A tryptophan on one of the target's strands was the most distinctive residue of this binding site, its broad indole ring lying beneath the binder's first helix. The target was a putative tail fiber protein from Pseudomonas with a gp53-like C-terminal domain, and the binder was a 68-residue minibinder of two helices joined by a loop. All structures and binding outcomes described here were computed, and none was measured.

Target sequence: MSRADTLAANDKAVQDFVLNGEISAAEMVAGEAQGSKWLSLRRLRLGFSVSMARNGYLIFPSWLGSLILQWGRVATPTGDIEYSVSFPIAFKAELFNLQVAYGYDQARPNDGIVAQIAATTLQGFMANRNDIGSIVSVPTAYINYFAIGR

Starting binder sequence: QKTASEVNEEFWEELQELVAEVEEILKEMEENEDDDEIEEEYVAKLKKIFQKFVKVVQDFQKKLAKAN

Predicted starting complex, target first:
């Protein structure tokens, strides 16, 4: 075998590896591959992230639209004040939707809390707590939220 | 007819179930990382879960609009 034949064989082996190997992380993120790359389970998992917690999140990879879901339950401050709630992680590009709901530590049929969202950011939101009714003591309450974005 | 609070609670429960399912799928994929014959099965599973999330969110928005 000539030196030229050996170099050509080596070049083909390298080219076959580049074109027919496992899809790279960069190719997976871009959604494009050079040649006939194979998918692997590790590449399919790339970009997923889950925190299964009371204040948690789920991140979908770019090949599924880069969607981010976040949720939480946070104790409110006492009194009629504005306060901030931080998401577990920051959204990267856009907050599509934010839903909130107040709850009490126990049933309170003659009292209520009105939720008002004052502002939103990629990192969280500002909320107001307004207690309704005659209350001798300020009740313990929580704000629950769901946020969807990317 | 459901209240907005009831719609919100149902959505939360559905969301938690889907997130748990995603976590199980991802754990399964990590455990089987060396199997190169099942990748199409997991692509289908992950796409199906993504479609479920889209539907759950769309149904939630529709039900919430009716409750208001």
């Amino acid at each position: 075998m000539s030196r030229a034949d050996t170099l050509a064989a080596n070049d083909k082996a390298v080219q076959d590896f580049v074109l027919n190997g496992e899809i790279s992380a960069a190719e997976m993120v871009a959604g494009e591959a050079q040649g006939s790359k194979w998918l692997s389970l590790r590449r399919l998992r790339l970009g997923f992230s889950v925190s299964m917690a009371r204040n948690g999140y789920l991140i979908f990879p770019s090949w599924l639209g880069s969607l981010i879901l976040q949720w939480g339950r946070v104790a409110t401050p006492t009194g009629d004040i504005e306060y901030s709630v931080s998401f577990p992680i920051a959204f990267k590009a856009e907050l599509f939707n934010l839903q909130v709901a107040y709850g009490y530590d126990q049933a309170r049929p003659n009292d209520g809390i009105v939720a008002q969202i004052a502002a939103t950011t990629l990192q969280g939101f500002m909320a107001n707590r307004n207690d309704i009714g005659s209350i001798v003591s300020v009740p313990t309450a929580y704000i629950n939220y769901f946020a969807i974005g990317r | 007819q459901k209240t907005a609070s009831e719609v919100n609670e149902e959505f939360w429960e559905e969301l938690q179930e889907l997130v748990a399912e995603v976590e199980e799928i991802l754990k399964e994929m990590e455990e089987n990382e060396d199997d190169d014959e099942i990748e199409e099965e997991y692509v289908a599973k992950l796409k199906k879960i993504f479609q479920k999330f889209v539907k759950v969110v769309q149904d939630f928005q529709k039900k919430l609009a009716k409750a208001n």

That tryptophan, the target's W71, met the binder's W12, L15 and V19. The binder's second helix set F50 and F53 against a hydrophobic patch including the target's L58, F60, L67 and L69, while the region around its loop covered the target's L41, L44 and R45. Each design below was made from, and compared with, the best one so far, called the working design.

## Design 1: position 46

Changing L to I at position 46 left predicted binding about the same. In the second helix, either side chain rested against the target's F48 and W63, so this aromatic patch apparently accepted both isomers. The starting sequence remained the working design.

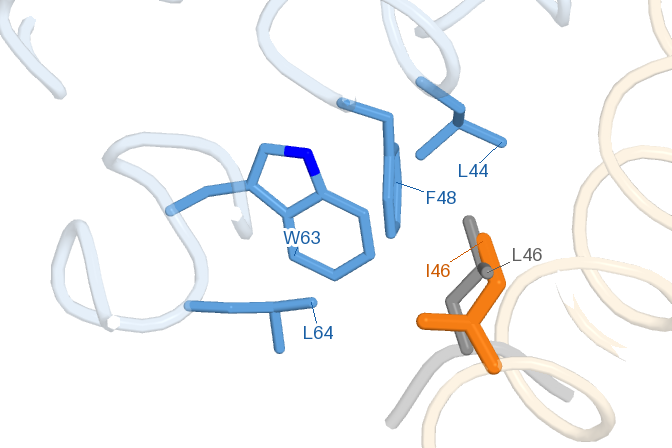
L to I at position 46 beside the target's L44, F48, W63 and L64, with the old side chain gray, the new one orange and target residues blue. In every panel, a dashed line is a polar contact in that particular model; the text goes by what most predictions agree on, which may be fewer bonds.

## Design 2: position 57

The mutation V to T at position 57 was favored by the calculation. Valine, in the second helix, had only grazed the target's I148, whereas threonine lay against both F146 and I148. The two side chains are similar in size and these partners are nonpolar, so a small shift in seating seemed a likelier cause than the new hydroxyl. T57 entered the working design.

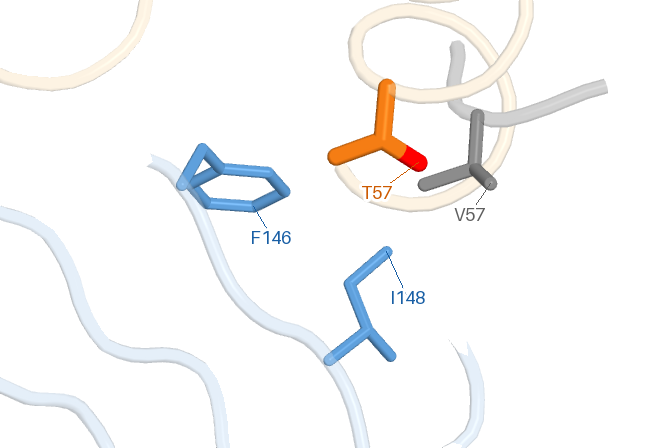
V to T at position 57, with the target's F146 and I148.

## Design 3: position 47

With K to N at position 47, the modelled interaction got weaker. Lysine had brushed the target's L64, and asparagine brushed W63 and L64, which explained little. Elsewhere, the binder's N8 lost a hydrogen bond to the target's N144, and its Q16 and T57 drew away from M52 and I148. Asparagine is a poorer helix former and may have unsettled the second helix. K47 stayed.

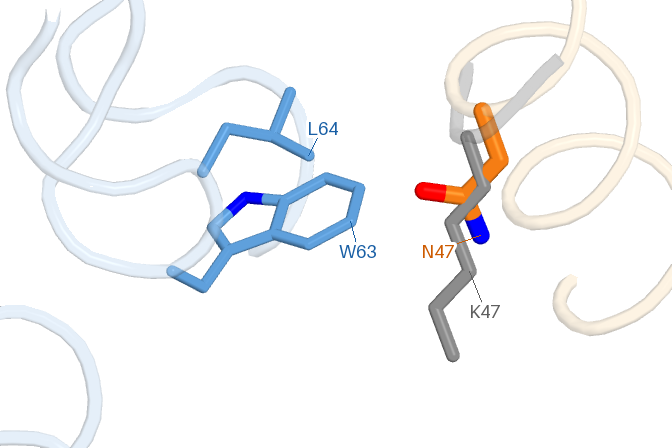
K to N at position 47, near the target's W63 and L64.

## Design 4: position 39

E to M at position 39 was predicted to diminish binding. Near the start of the second helix, glutamate had skimmed the target's W38, L39, L41 and L44. Methionine settled more closely on L39, S40 and L41, but farther along the helix the binder's F60 and L64 lost the target's F146 and Q99. A closer fit at one end may have cost the other, and E39 was retained.

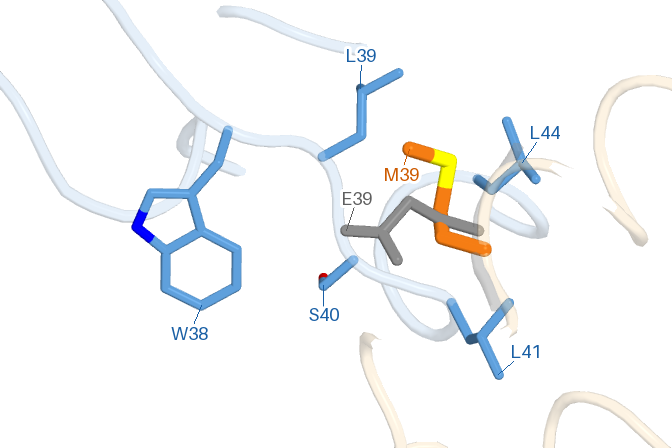
E to M at position 39, with the target's W38, L39, S40, L41 and L44.

## Design 5: position 26

The calculation strongly disfavored L to Y at position 26. Leucine, in the first helix, had rested on the target's R45 and F48. The tyrosine variant could not be placed reliably on the target, so it offered no contacts to explain the result. The working design was unchanged.

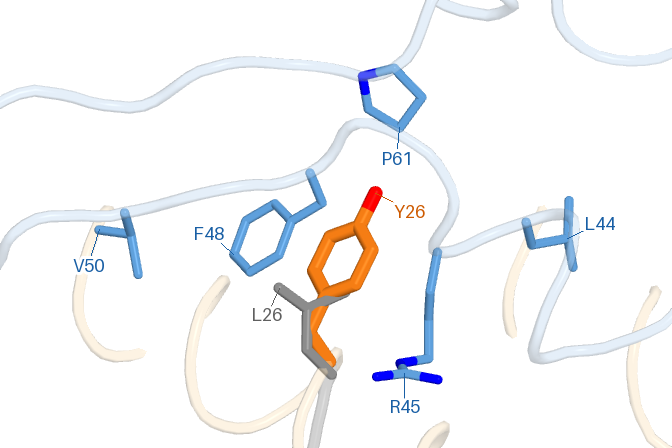
L to Y at position 26, with the target's L44, R45, F48, V50 and P61.

## Design 6: positions 8 and 26

Together, N to H at position 8 and L to Y at position 26 were predicted to boost binding. Early in the first helix, asparagine had hydrogen bonded to the target's N144; histidine instead spread its ring across Q99, N144 and Y145, while the binder's S5 and E9 gained hydrogen bonds to N144. Y26 kept leucine's partners, R45 and F48, and added a hydrogen bond to the backbone of the target's L44. A few nonpolar contacts were lost elsewhere.

Since tyrosine alone had fared badly, H8 may have steadied a pose that could accommodate it. Histidine was never tried alone, however, so the gain belonged to the pair. Both were carried forward.

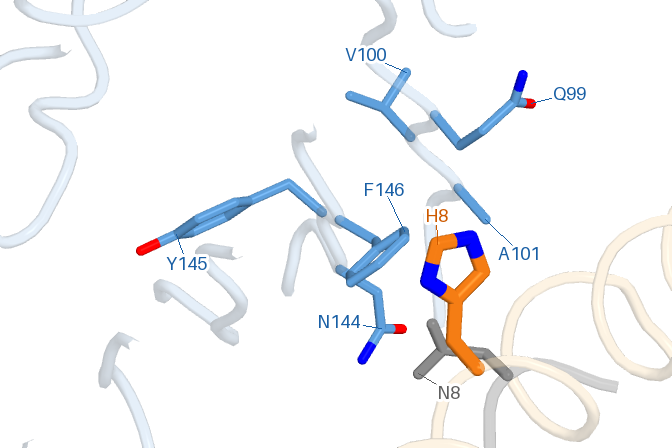
N to H at position 8, with the target's Q99, V100, A101, N144, Y145 and F146.

## Design 7: position 8

The modelled interaction got much weaker with H to R at position 8. Arginine hydrogen bonded to the target's Q99 but gave up histidine's close fit against Q99, N144 and Y145. The binder's S5 also lost its bond to N144, and E9 its salt bridges to the target's R54 and R73. A long, charged side chain probably disrupted a polar network that the compact ring had supported. H8 was kept.

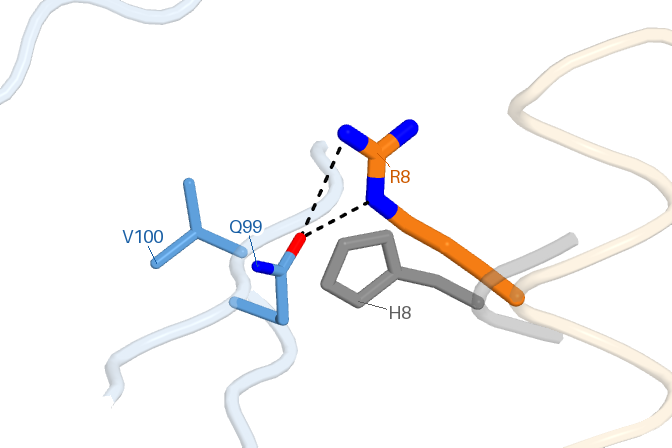
H to R at position 8 near the target's Q99 and V100, with the old binder overlaid on the new pose.

## Design 8: positions 5 and 60

The pairing of S to N at position 5 and F to L at position 60 was heavily disfavored by the calculation. Serine had hydrogen bonded to the target's Y142 and N144. Asparagine kept the N144 bond, bonded to the backbone of G103 and Y104, and lay against R73, G103 and Y142. In the second helix, leucine met the target's F146 as phenylalanine had.

Elsewhere, the binder's H8 left Q99, and its E9 and Y26 lost their hydrogen bonds to N144 and L44. New local contacts evidently did not guarantee a better interface. Neither mutation could be blamed separately, and both were dropped.

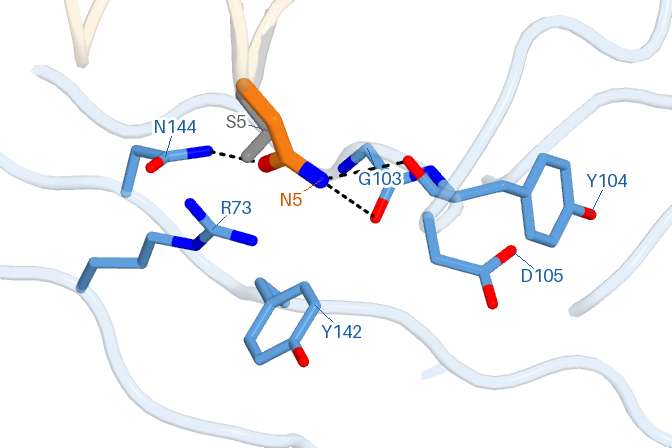
S to N at position 5 near the target's R73, G103, Y104, D105, Y142 and N144, with the old binder overlaid on the new pose.

## Design 9: position 30

E to W at position 30 was predicted to diminish binding. Both side chains, late in the first helix, leaned on the target's R45, but with tryptophan the binder's E33 lost contact with R42. An acidic residue plausibly suited this arginine-rich edge better than a bulky neutral ring. E30 remained.

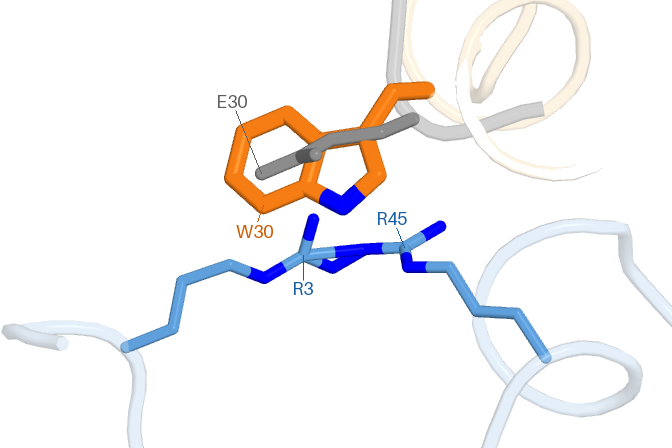
E to W at position 30, with the target's R3 and R45.

## Design 10: position 22

V to R at position 22 made the modelled interaction far weaker. Valine had sat against the target's F48, midway along the first helix, and the arginine variant yielded no trustworthy binding arrangement. Forcing a large, charged group into hydrophobic surroundings was a likely cause. The working design kept V22.

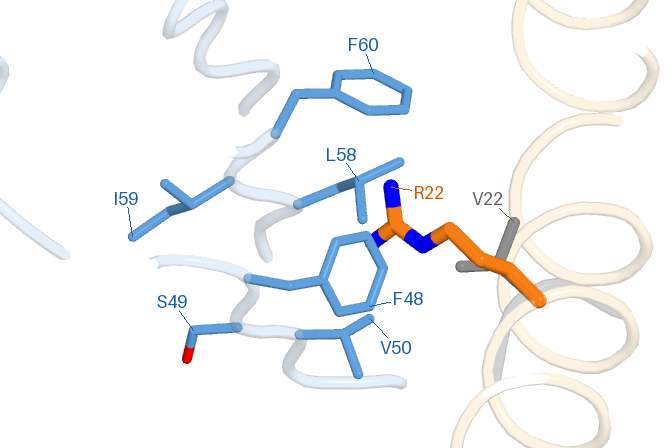
V to R at position 22 near the target's F48, S49, V50, L58, I59 and F60, with the variant overlaid on the earlier pose.

## Design 11: position 12

The calculation disfavored W to I at position 12. The binder's tryptophan had spanned the target's R54 and W71, while isoleucine reached only W71. The binder's E9 gained a hydrogen bond to Y142 but lost its links to R54 and N144. The broad ring may have helped hold the arginine where E9 could pair with it, and W12 was retained.

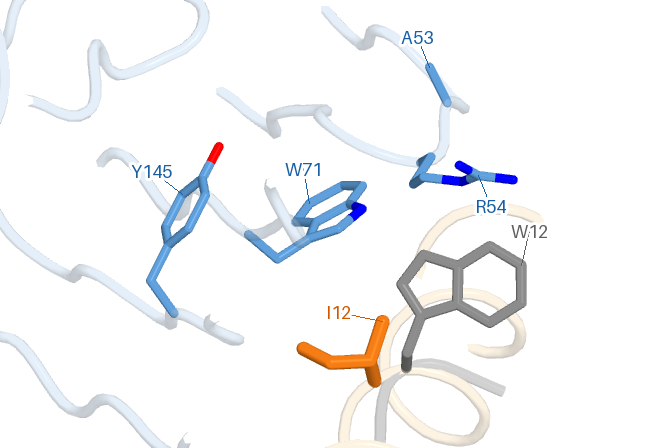
W to I at position 12, with the target's A53, R54, W71 and Y145.

## Design 12: position 29

Predicted binding diminished with M to L at position 29. Near the end of the first helix, methionine had stretched across the target's L41, L44 and R45; leucine met only L41. The binder's E30 and E33 also slipped from R45 and R42. Methionine's longer, flexible chain seemed to matter more than hydrophobicity alone, and M29 stayed.

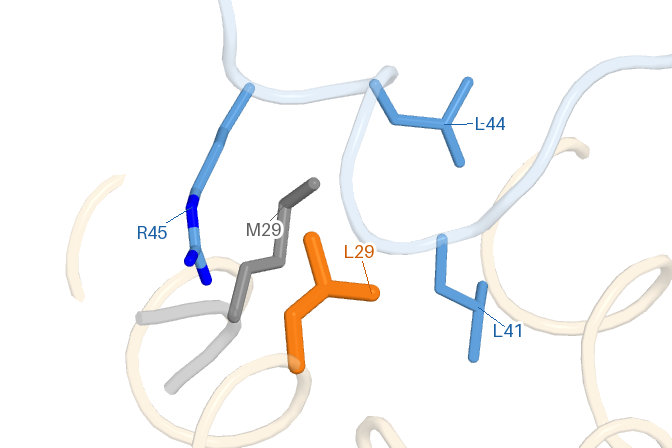
M to L at position 29, with the target's L41, L44 and R45.

## Design 13: position 16

Q to M at position 16 was predicted to boost binding. Glutamine, in the first helix, had made only glancing contact with the target's M52, A53 and W71. Methionine nestled against M52 and W71, although the binder's V19 lost V50. Replacing a polar amide with a nonpolar chain of similar length probably suited this sulfur and aromatic surface. M16 joined the working design.

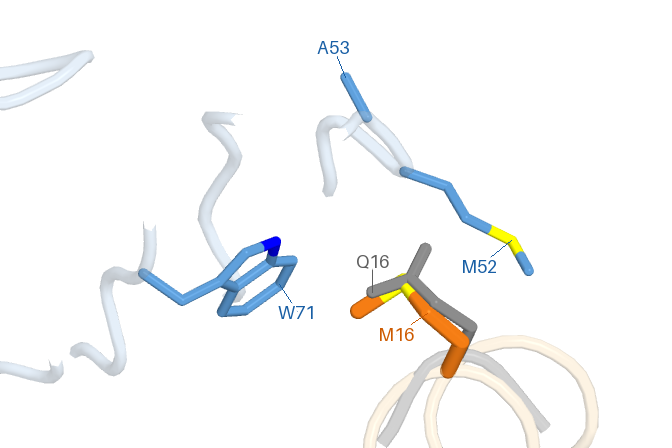
Q to M at position 16, with the target's M52, A53 and W71.

## Design 14: position 57

T to W at position 57 was strongly disfavored by the calculation. Threonine by then contacted the target's F146, and tryptophan extended to N97 and I148 as well. The binder's H8 and W12 gained contacts too, but its F53 lost the target's L58 and F60, and E9 lost N144. The large ring may have levered the second helix off its hydrophobic bed. T57 was kept.

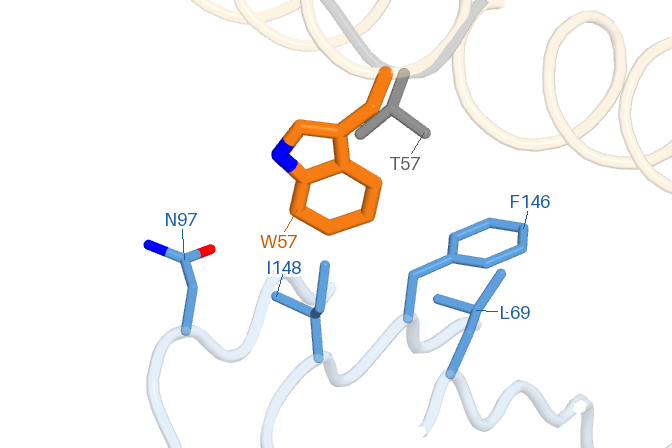
T to W at position 57, with the target's L69, N97, F146 and I148.

## Design 15: position 9

With E to D at position 9, the modelled interaction got weaker. Aspartate preserved the salt bridges to the target's R54 and R73 but lost the hydrogen bond to N144. Shorter by a methylene, it apparently supplied the charge without the reach. E9 remained.

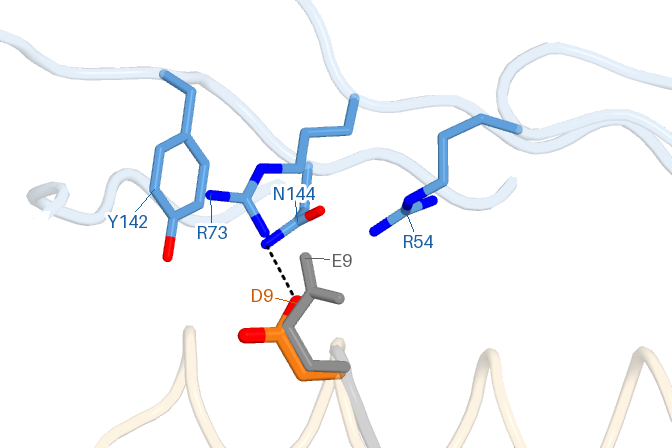
E to D at position 9, with the target's R54, R73, Y142 and N144.

## Design 16: position 57

The calculation favored T to I at position 57. Isoleucine kept threonine's contact with the target's F146 and added L69, while the binder's V22 regained L58. It probably filled this nonpolar space without the crowding suspected for tryptophan. I57 was carried forward.

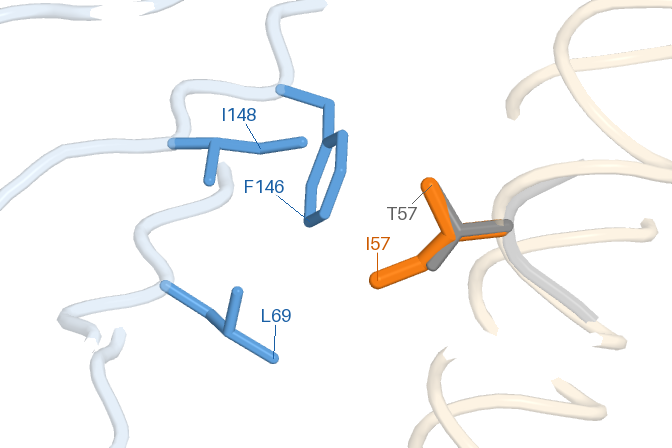
T to I at position 57, with the target's L69, F146 and I148.

## What the predictions favored

Design 16 was the best overall, with a confidently modelled interface and much stronger predicted binding than the start. It carried N to H at position 8, Q to M at position 16, L to Y at position 26 and V to I at position 57.

Final binder sequence: QKTASEVHEEFWEELMELVAEVEEIYKEMEENEDDDEIEEEYVAKLKKIFQKFVKVIQDFQKKLAKAN

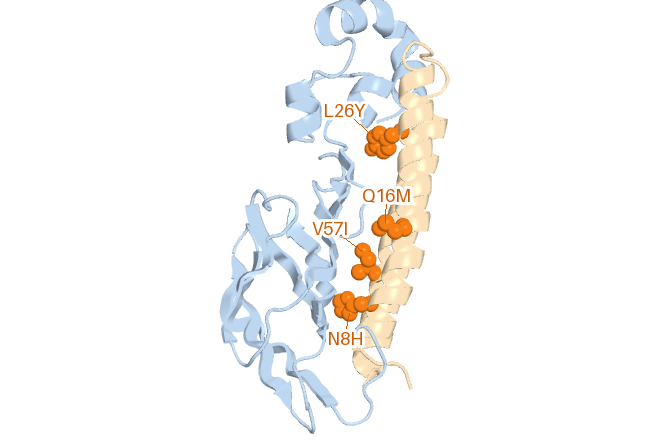
The final complex, with the target pale blue, the binder pale orange and side chains that differ from the start as orange spheres.

The predictions favored a hydrophobic middle with polar contacts at either end. On the binder, that meant a broad aromatic at 12 and methionine at 16 against the target's W71, a small nonpolar residue at 22, and isoleucine at 57 against L69 and F146. The binder's F11, L15, F50 and F53 also lined this core but were never varied, while position 46 accepted leucine or isoleucine.

At one end, the calculation favored histidine at 8 and a full-length glutamate at 9, which with S5 engaged the target's network around N144, R54 and R73. At the other, it favored methionine at 29 and glutamate at 30 beside the target's R45, with tyrosine at 26 only in the company of H8.

The changes to avoid, by these predictions, were arginine at 8 or 22, tryptophan at 30 or 57, shorter side chains at 9, 12 or 29, methionine at 39, asparagine at 47, and the pairing of N5 with L60. Added contacts tended to be disfavored when they came at the expense of established ones elsewhere.